The target is a YscD cytoplasmic domain-containing protein from unclassified Bdellovibrionales.

Target sequence: MIAIEFTKSPDEDILNCRYERLQRKITVGSTRNHNIIISDPEINNSTMTLSTDQDGVWVDNNDKHNYYLSNQKKVSGKKLHHINDEITIGKTTFKIIHYKHQTHPDKITEFKYLKKQQEHKNPSLKLLLEKLKHELKNITFKSFENEQ

Starting minibinder: MLEFLNFRIFKKGLVKIYFKDEEKDESIDFEALLVKNKDGKEYYNVIIIRRKKVKGKIKEKIRRIIVPLN

Backbone model:
């Protein structure tokens, strides 16, 4: 589980928002393929990886040719971080709020966690998220194997 | 294993939720659009997009559902 809070960003939608994920490894970047999507014009195609172990949260910018700021110090590649550490990439800064090294959750567990978070913030979404939880439980990919 | 990838709420009642299994090259996109008709009824039009890489090509299957709100 990894929780971060954005304290500085050109993206008003994420500023001062807390993001919590149950996974041991998450990505932060500008595309739909990232677990936490940020909009920052100085960040193009960059992917930052956050991962837990027993000792803390490893932060990796996956780019030896560029740096990020770890508590205002230039760092490239992978570095271990702890609660209250600040990470800056482009104009975006986030703080590590909490972490727990735990078993990787399945899709149903992760969706239940998402559902609880969003229903609290957006009660109007309850019917939609209940229906989507049911759909998620029943989804398979077997039909792709039988296609002609 | 399919894992939660992203969730975002956009303006005008658009909601997107993505799951991905990188090992199997499988993904699920839920894309829901809030619709308000002239009679005051509200519902989500939901597109469920399953994707899988088969023999080097990405194939997708689309299913549509409606979630009434009133």
């Amino acid at each position: 589980m990894i929780a971060i809070e954005f304290t500085k960003s050109p993206d008003e939608d994420i500023l001062n928002c807390r993001y919590e994920r149950l996974q041991r490894k998450i990505t932060v970047g500008s595309t739909r393929n990232h677990n936490i999507i940020i909009s920052d014009p100085e960040i193009n195609n960059s992917t930052m990886t956050l991962s837990t172990d027993q000792d803390g949260v490893w932060v990796d910018n996956n780019d030896k040719h560029n740096y990020y700021l770890s508590n205002q110090k230039k760092v490239s590649g992978k570095k271990l971080h702890h609660i209250n550490d600040e990470i800056t990439i482009g104009k975006t800064t986030f703080k590590i709020i909490h972490y727990k090294h735990q078993t990787h959750p399945d899709k149903i567990t992760e969706f239940k966690y998402l559902k609880k978070q969003q229903e609290h913030k957006n009660p109007s979404l309850k019917l939609l998220l209940e229906k989507l939880k049911h759909e998620l439980k029943n989804i398979t990919f077997k039909s792709f194997e039988n296609e002609q | 294993m399919l894992e939660f990838l992203n969730f975002r709420i956009f303006k005008k009642g658009l909601v997107k939720i993505y799951f991905k299994d990188e090992e199997k090259d499988e993904s699920i996109d839920f894309e829901a659009l809030l619709v308000k008709n002239k009679d005051g009824k509200e519902y989500y039009n939901v597109i469920i997009i399953r994707r899988k890489k088969v023999k080097g090509k990405i194939k997708e299957k689309i299913r549509r559902i409606i979630v009434p709100l009133n």

All the structures and binding outcomes here come from computation, and none has been measured.

In this binder, F30Q is predicted to reduce binding. F30, on the third strand, lies against the target's helical residues L132, E135, L136 and I139, whereas glutamine only grazes L132. A polar amide is probably a poor replacement for an aromatic ring on so greasy a surface. The starting design remains the incumbent.

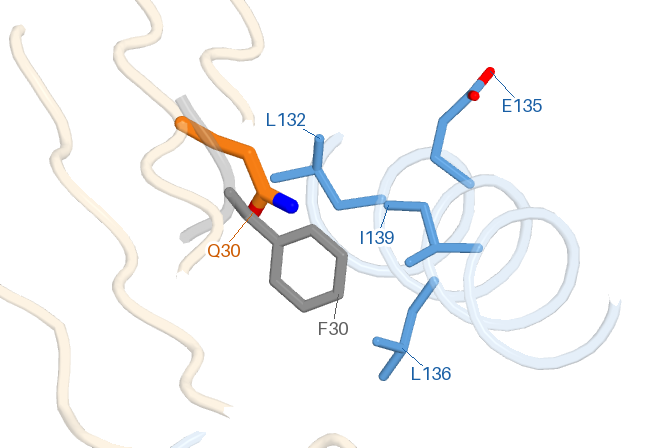
F30Q beside target L132, E135, L136 and I139, with the old side chain gray, the new one orange and target residues blue. Throughout, dashed lines are the polar contacts of just the one model drawn; the description keeps to bonds found in a majority of the models.

Predicted engagement of the target by the F19E mutant wanes sharply. F19, on the second strand, rests against target K107, F111 and L136. The mutant cannot be placed on the target with confidence, so its contacts are unknown, but burying a carboxylate beside phenylalanine and leucine would plausibly be costly, even with a lysine nearby.

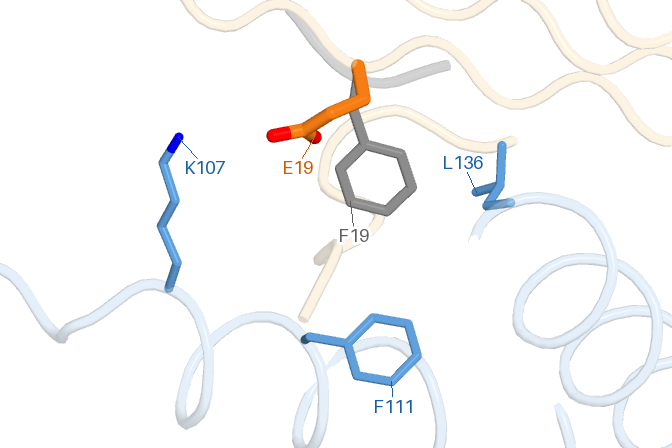
F19E with target K107, F111 and L136.

Carrying F7P, the binder is expected to attach with about equal firmness. F7, on the first strand, touches target L114 and Q118. Proline keeps L114 and trades Q118 for R21, while binder N6 gains a hydrogen bond to the backbone of target R32. The smaller nonpolar ring seems adequate here, but with no clear advantage it is not carried forward.

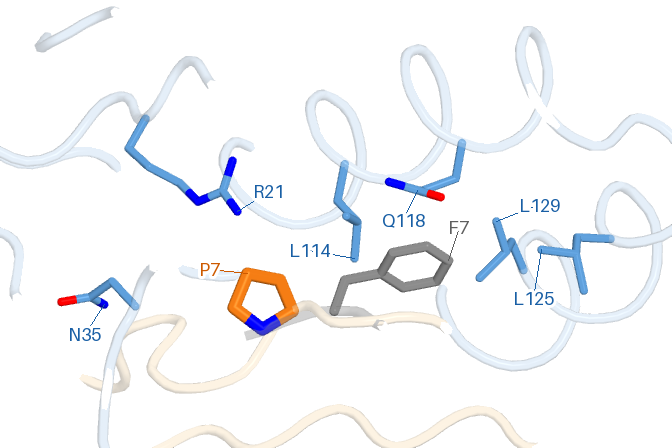
F7P with target R21, N35, L114, Q118, L125 and L129.

V54I boosts predicted binding substantially. V54, on the fourth strand, only just reaches target F144, while isoleucine settles against both F144 and E145. The extra carbon probably closes a gap to the aromatic ring while preserving the β-branching that suits a strand. Far away, binder E3 also gains a salt bridge to target K107, so the benefit may not all be local. This mutant becomes the incumbent, and subsequent substitutions are made on it.

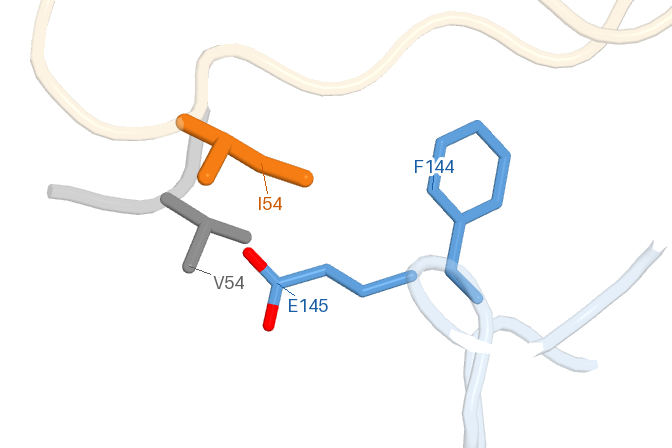
V54I with target F144 and E145.

Modelled engagement weakens with A32S. Binder A32, on the third strand, sits against target L128, and so does the serine. Since the contact survives, the likelier problem is its character: a hydroxyl pressed against leucine gives up water and finds no hydrogen-bonding partner in return. The incumbent keeps alanine.

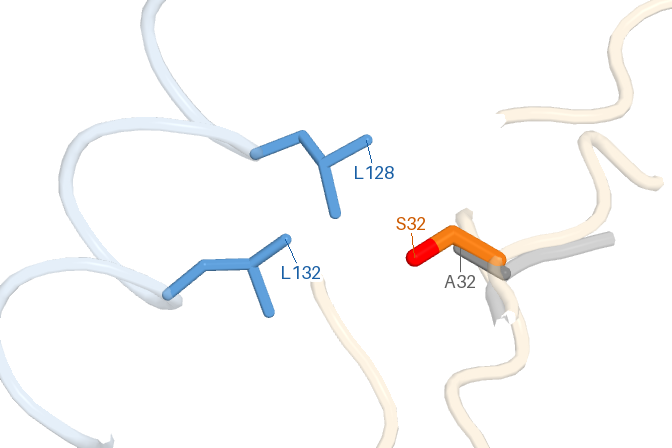
A32S with target L128 and L132.

With L5F, the binder is predicted to attach far less firmly. L5, on the first strand, touches target N33 and makes backbone hydrogen bonds to R21 and N35. Phenylalanine keeps the N35 bond but loses the one to R21, and its ring lies against target E110, F111 and L114. Binder F4 meanwhile loses target K107 and F111, and binder E3 loses its salt bridge. The new ring appears to compete with its neighbour for the same patch and unsettle the strand.

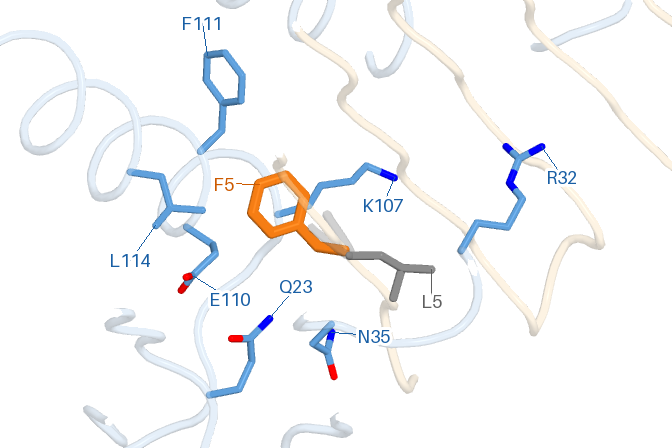
L5F with target Q23, R32, N35, K107, E110, F111 and L114.

In this binder, D29E lowers the computed affinity. D29, on the third strand, forms a salt bridge with R32 in a target loop, but glutamate hardly meets that arginine. The charge is the same, which suggests that the added methylene puts the carboxylate in the wrong place for pairing.

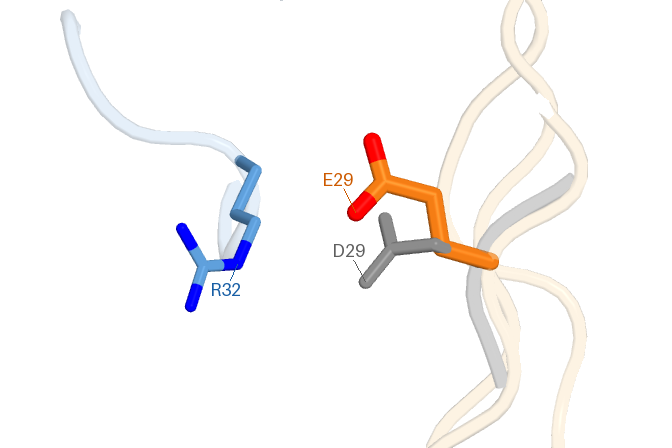
D29E with target R32.

Engagement by the D29P mutant is predicted to fall steeply. The salt bridge to target R32 again gives way to a glancing contact, and this time the binder also changes position, with its F4 leaving target R21 and K107. Proline lacks both the charge and the backbone NH that a strand uses for pairing, which may be why it fares worse than glutamate. Aspartate stays.

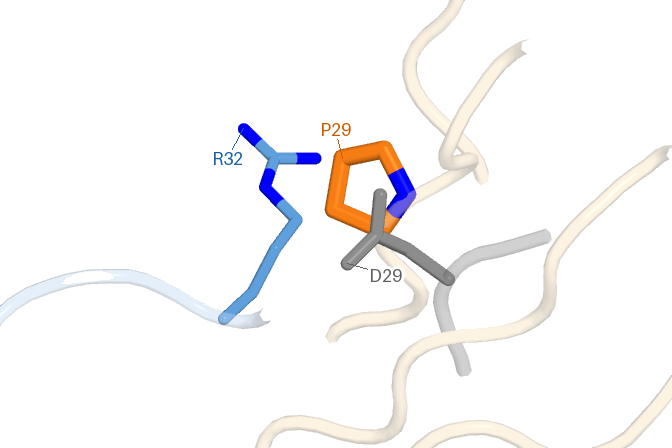
D29P with target R32.

Carrying R51P, the binder is expected to hold on much less firmly. R51, on the fourth strand, lies close to the like charge of target R32, and proline makes no persistent contact with the target. The binder sits differently, however, and its L5 loses the backbone bond to target R21. Any relief from repulsion is probably outweighed by distortion of the strand, so this says little about whether arginine itself is useful.

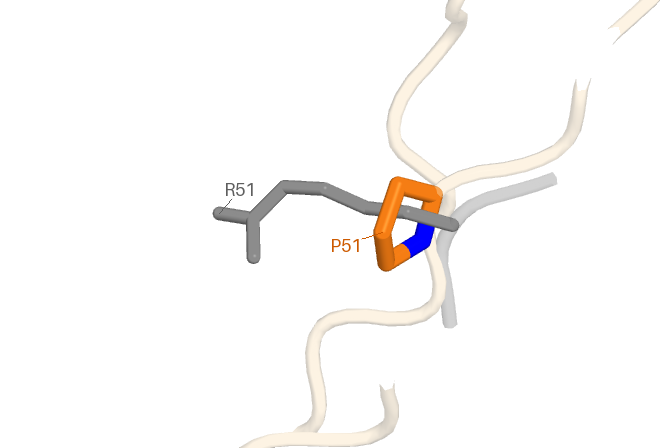
R51P, with the old binder laid onto the new pose and no target residue near enough to draw.

F30Y greatly reduces predicted binding. Tyrosine retains target L132 but gives up the contacts that phenylalanine makes with E135, L136 and I139, and binder F4 comes away from target R21 and K107. The ring is preserved, so the hydroxyl is presumably too bulky or too polar for the site. Together with glutamine, this points to a need for a wholly nonpolar side chain.

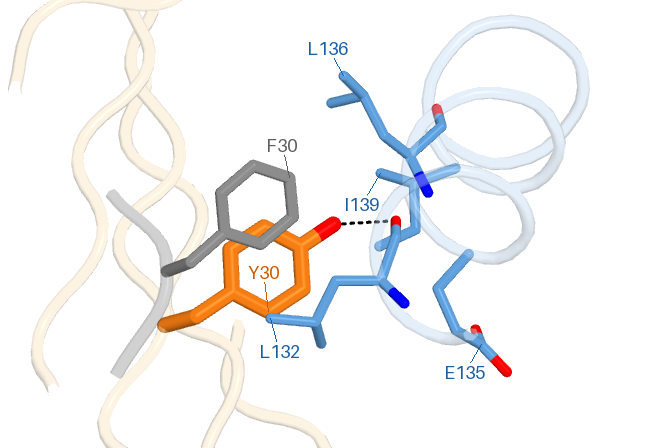
F30Y with target L132, E135, L136 and I139.

Modelled engagement by the E26M mutant persists essentially unchanged. E26, on the third strand, leans on target F141, whereas methionine finds no lasting partner. Binder I28 also loses F141, and binder R50 loses a hydrogen bond to the backbone of target T140. These contacts seem to contribute little, and the incumbent stands.

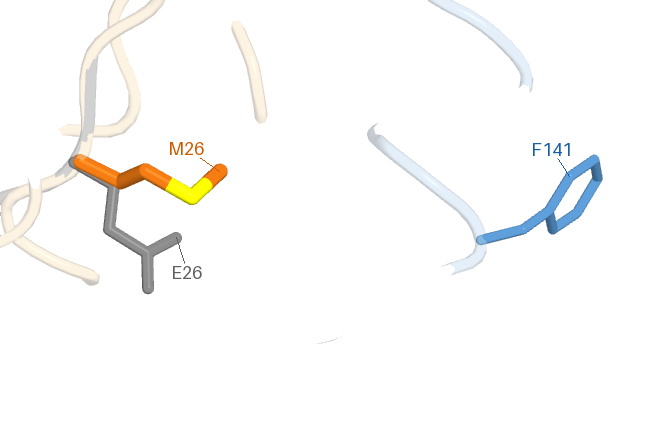
E26M with target F141.

With E3K, the binder should attach far less firmly, according to the prediction. E3, on the first strand, lies along target K107 and forms a salt bridge with it. Lysine holds no regular contact with the target, and binder F4 loses K107 too. The charge reversal likely turns an attraction into a repulsion and loosens this end of the strand.

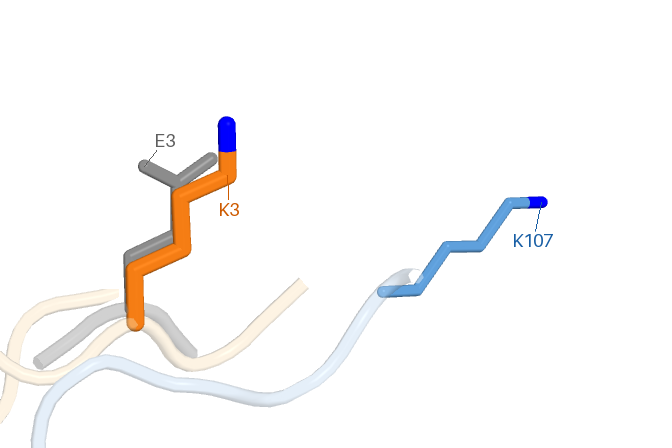
E3K with target K107.

In this binder, I65P causes a large drop in predicted binding. I65, on the fifth strand, rests against target K131 and E135, whose side chains offer aliphatic stretches beneath their charged tips. Proline merely brushes E135, and contacts made by binder F4 and L5 are lost as well. Both the shorter reach and a disturbed strand could be responsible.

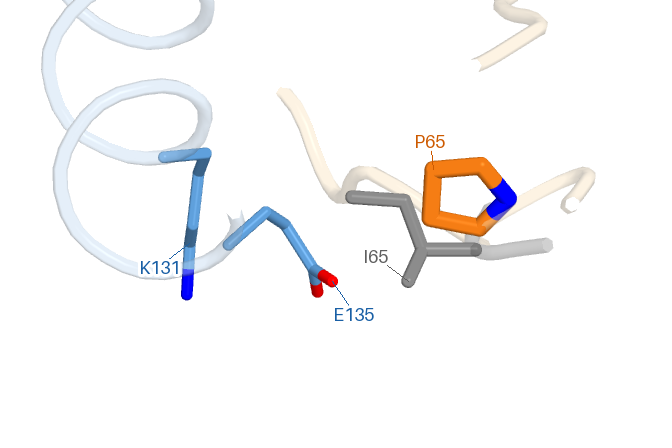
I65P with target K131 and E135.

Engagement by the K11L mutant is computed to wane severely. K11, in the loop after the first strand, hydrogen-bonds to the backbone of target E12 and, through its own backbone, to D13. With leucine, no reliable arrangement of the complex emerges. Lysine plausibly suits this acidic target loop, to which leucine can offer neither charge nor a side-chain hydrogen bond.

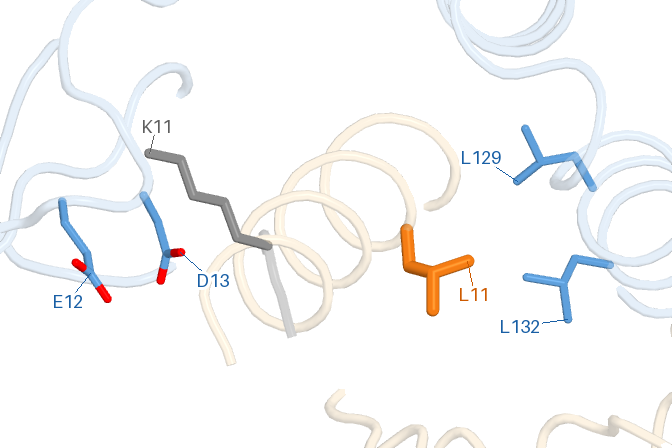
K11L, laid onto the earlier design's pose, with target E12, D13, L129 and L132.

Carrying F7Y, the binder is predicted to attach much more weakly. In the incumbent, F7 lies among target F111, Q118 and L129. Tyrosine instead touches R21 and L114 and hydrogen-bonds to R21 and the backbone of E20, while binder E3 loses its salt bridge to target K107. Proline was tolerated here, albeit before V54I, so losing phenylalanine is probably not the whole explanation. The hydroxyl may favor a more polar setting, with new hydrogen bonds that fail to repay the rearrangement.

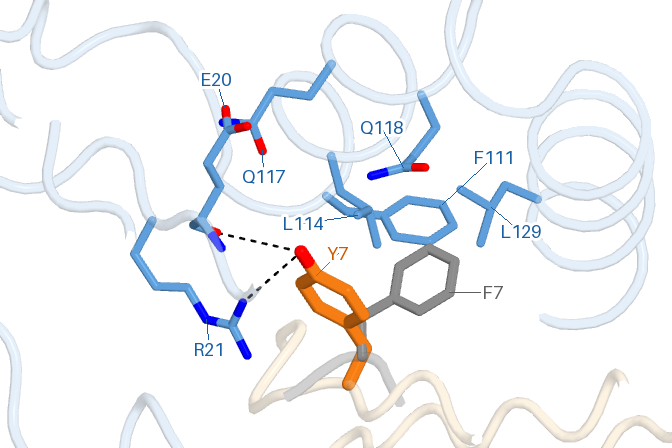
F7Y with target E20, R21, F111, L114, Q117, Q118 and L129.

V15A markedly reduces modelled binding. V15, on the second strand, touches target L128, which alanine no longer holds, and binder F7 also loses target F111. Removing the two methyl groups probably leaves a gap in the hydrophobic interface, and alanine is a weaker strand former as well.

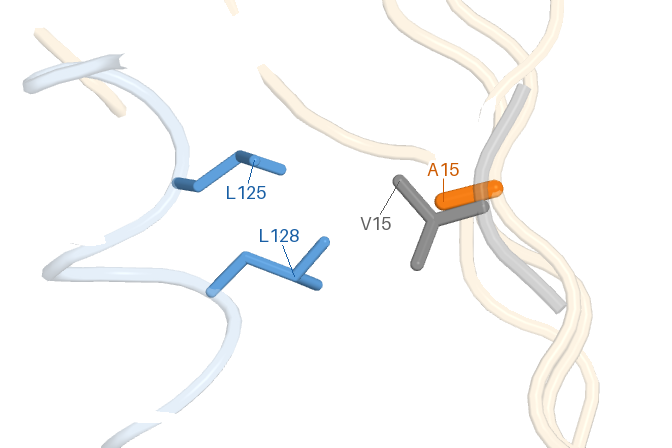
V15A with target L125 and L128.

Predicted engagement by the K16Q mutant intensifies. Neither lysine nor glutamine at this second-strand position keeps any contact with the target, so the contacts do not explain the gain. An indirect effect of removing a positive charge is possible. This mutant becomes the incumbent.

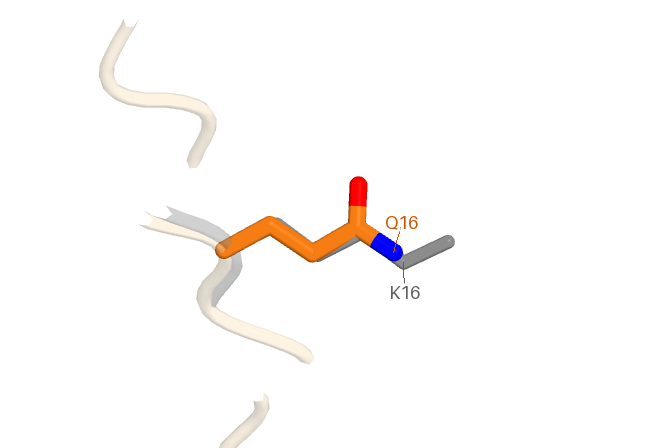
K16Q, with no target residue near enough to draw.

The best design overall is therefore K16Q+V54I, with a confidently modelled interface and much stronger predicted binding than the starting design.

Final sequence: MLEFLNFRIFKKGLVQIYFKDEEKDESIDFEALLVKNKDGKEYYNVIIIRRKKIKGKIKEKIRRIIVPLN

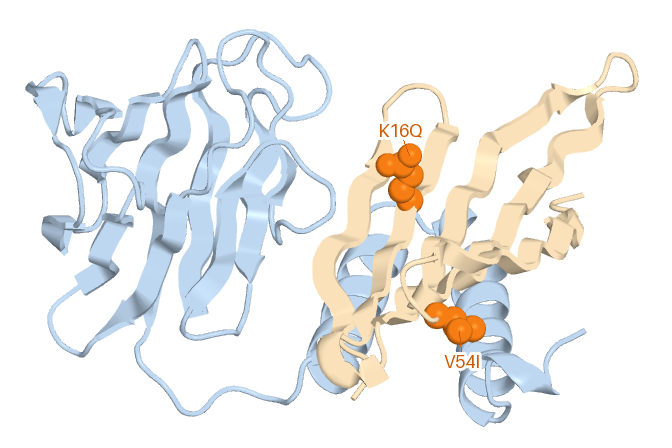
The final complex, with the target pale blue, the binder pale orange and the side chains that differ from the start as orange spheres.

The predictions favor a binder that lays nonpolar strand residues against the target's helices. Binder F19 covers target I108, F111 and L136, and binder F30 covers target L132 and L136, with phenylalanine preferred at both to the polar alternatives tried. Against target L128, binder position 15 wants the bulk of valine, and position 32 does better with alanine than serine. Isoleucine suits position 54, against target F144, and position 65, against target K131 and E135. Position 7 accepts phenylalanine or, in the starting background, proline, while position 5 does better with leucine than with a ring that intrudes on binder F4.

Around this core, the predictions favor well-placed charges: binder E3 for target K107, the short acid D29 for target R32, and binder K11 beside target E12 and D13. Glutamine is preferred to lysine at binder position 16 for reasons that remain unclear, and position 26 takes glutamate or methionine about equally. The things to avoid are charges, amides and hydroxyls on the hydrophobic face, a positive charge opposite target K107, and proline at binder strand positions 29, 51 and 65.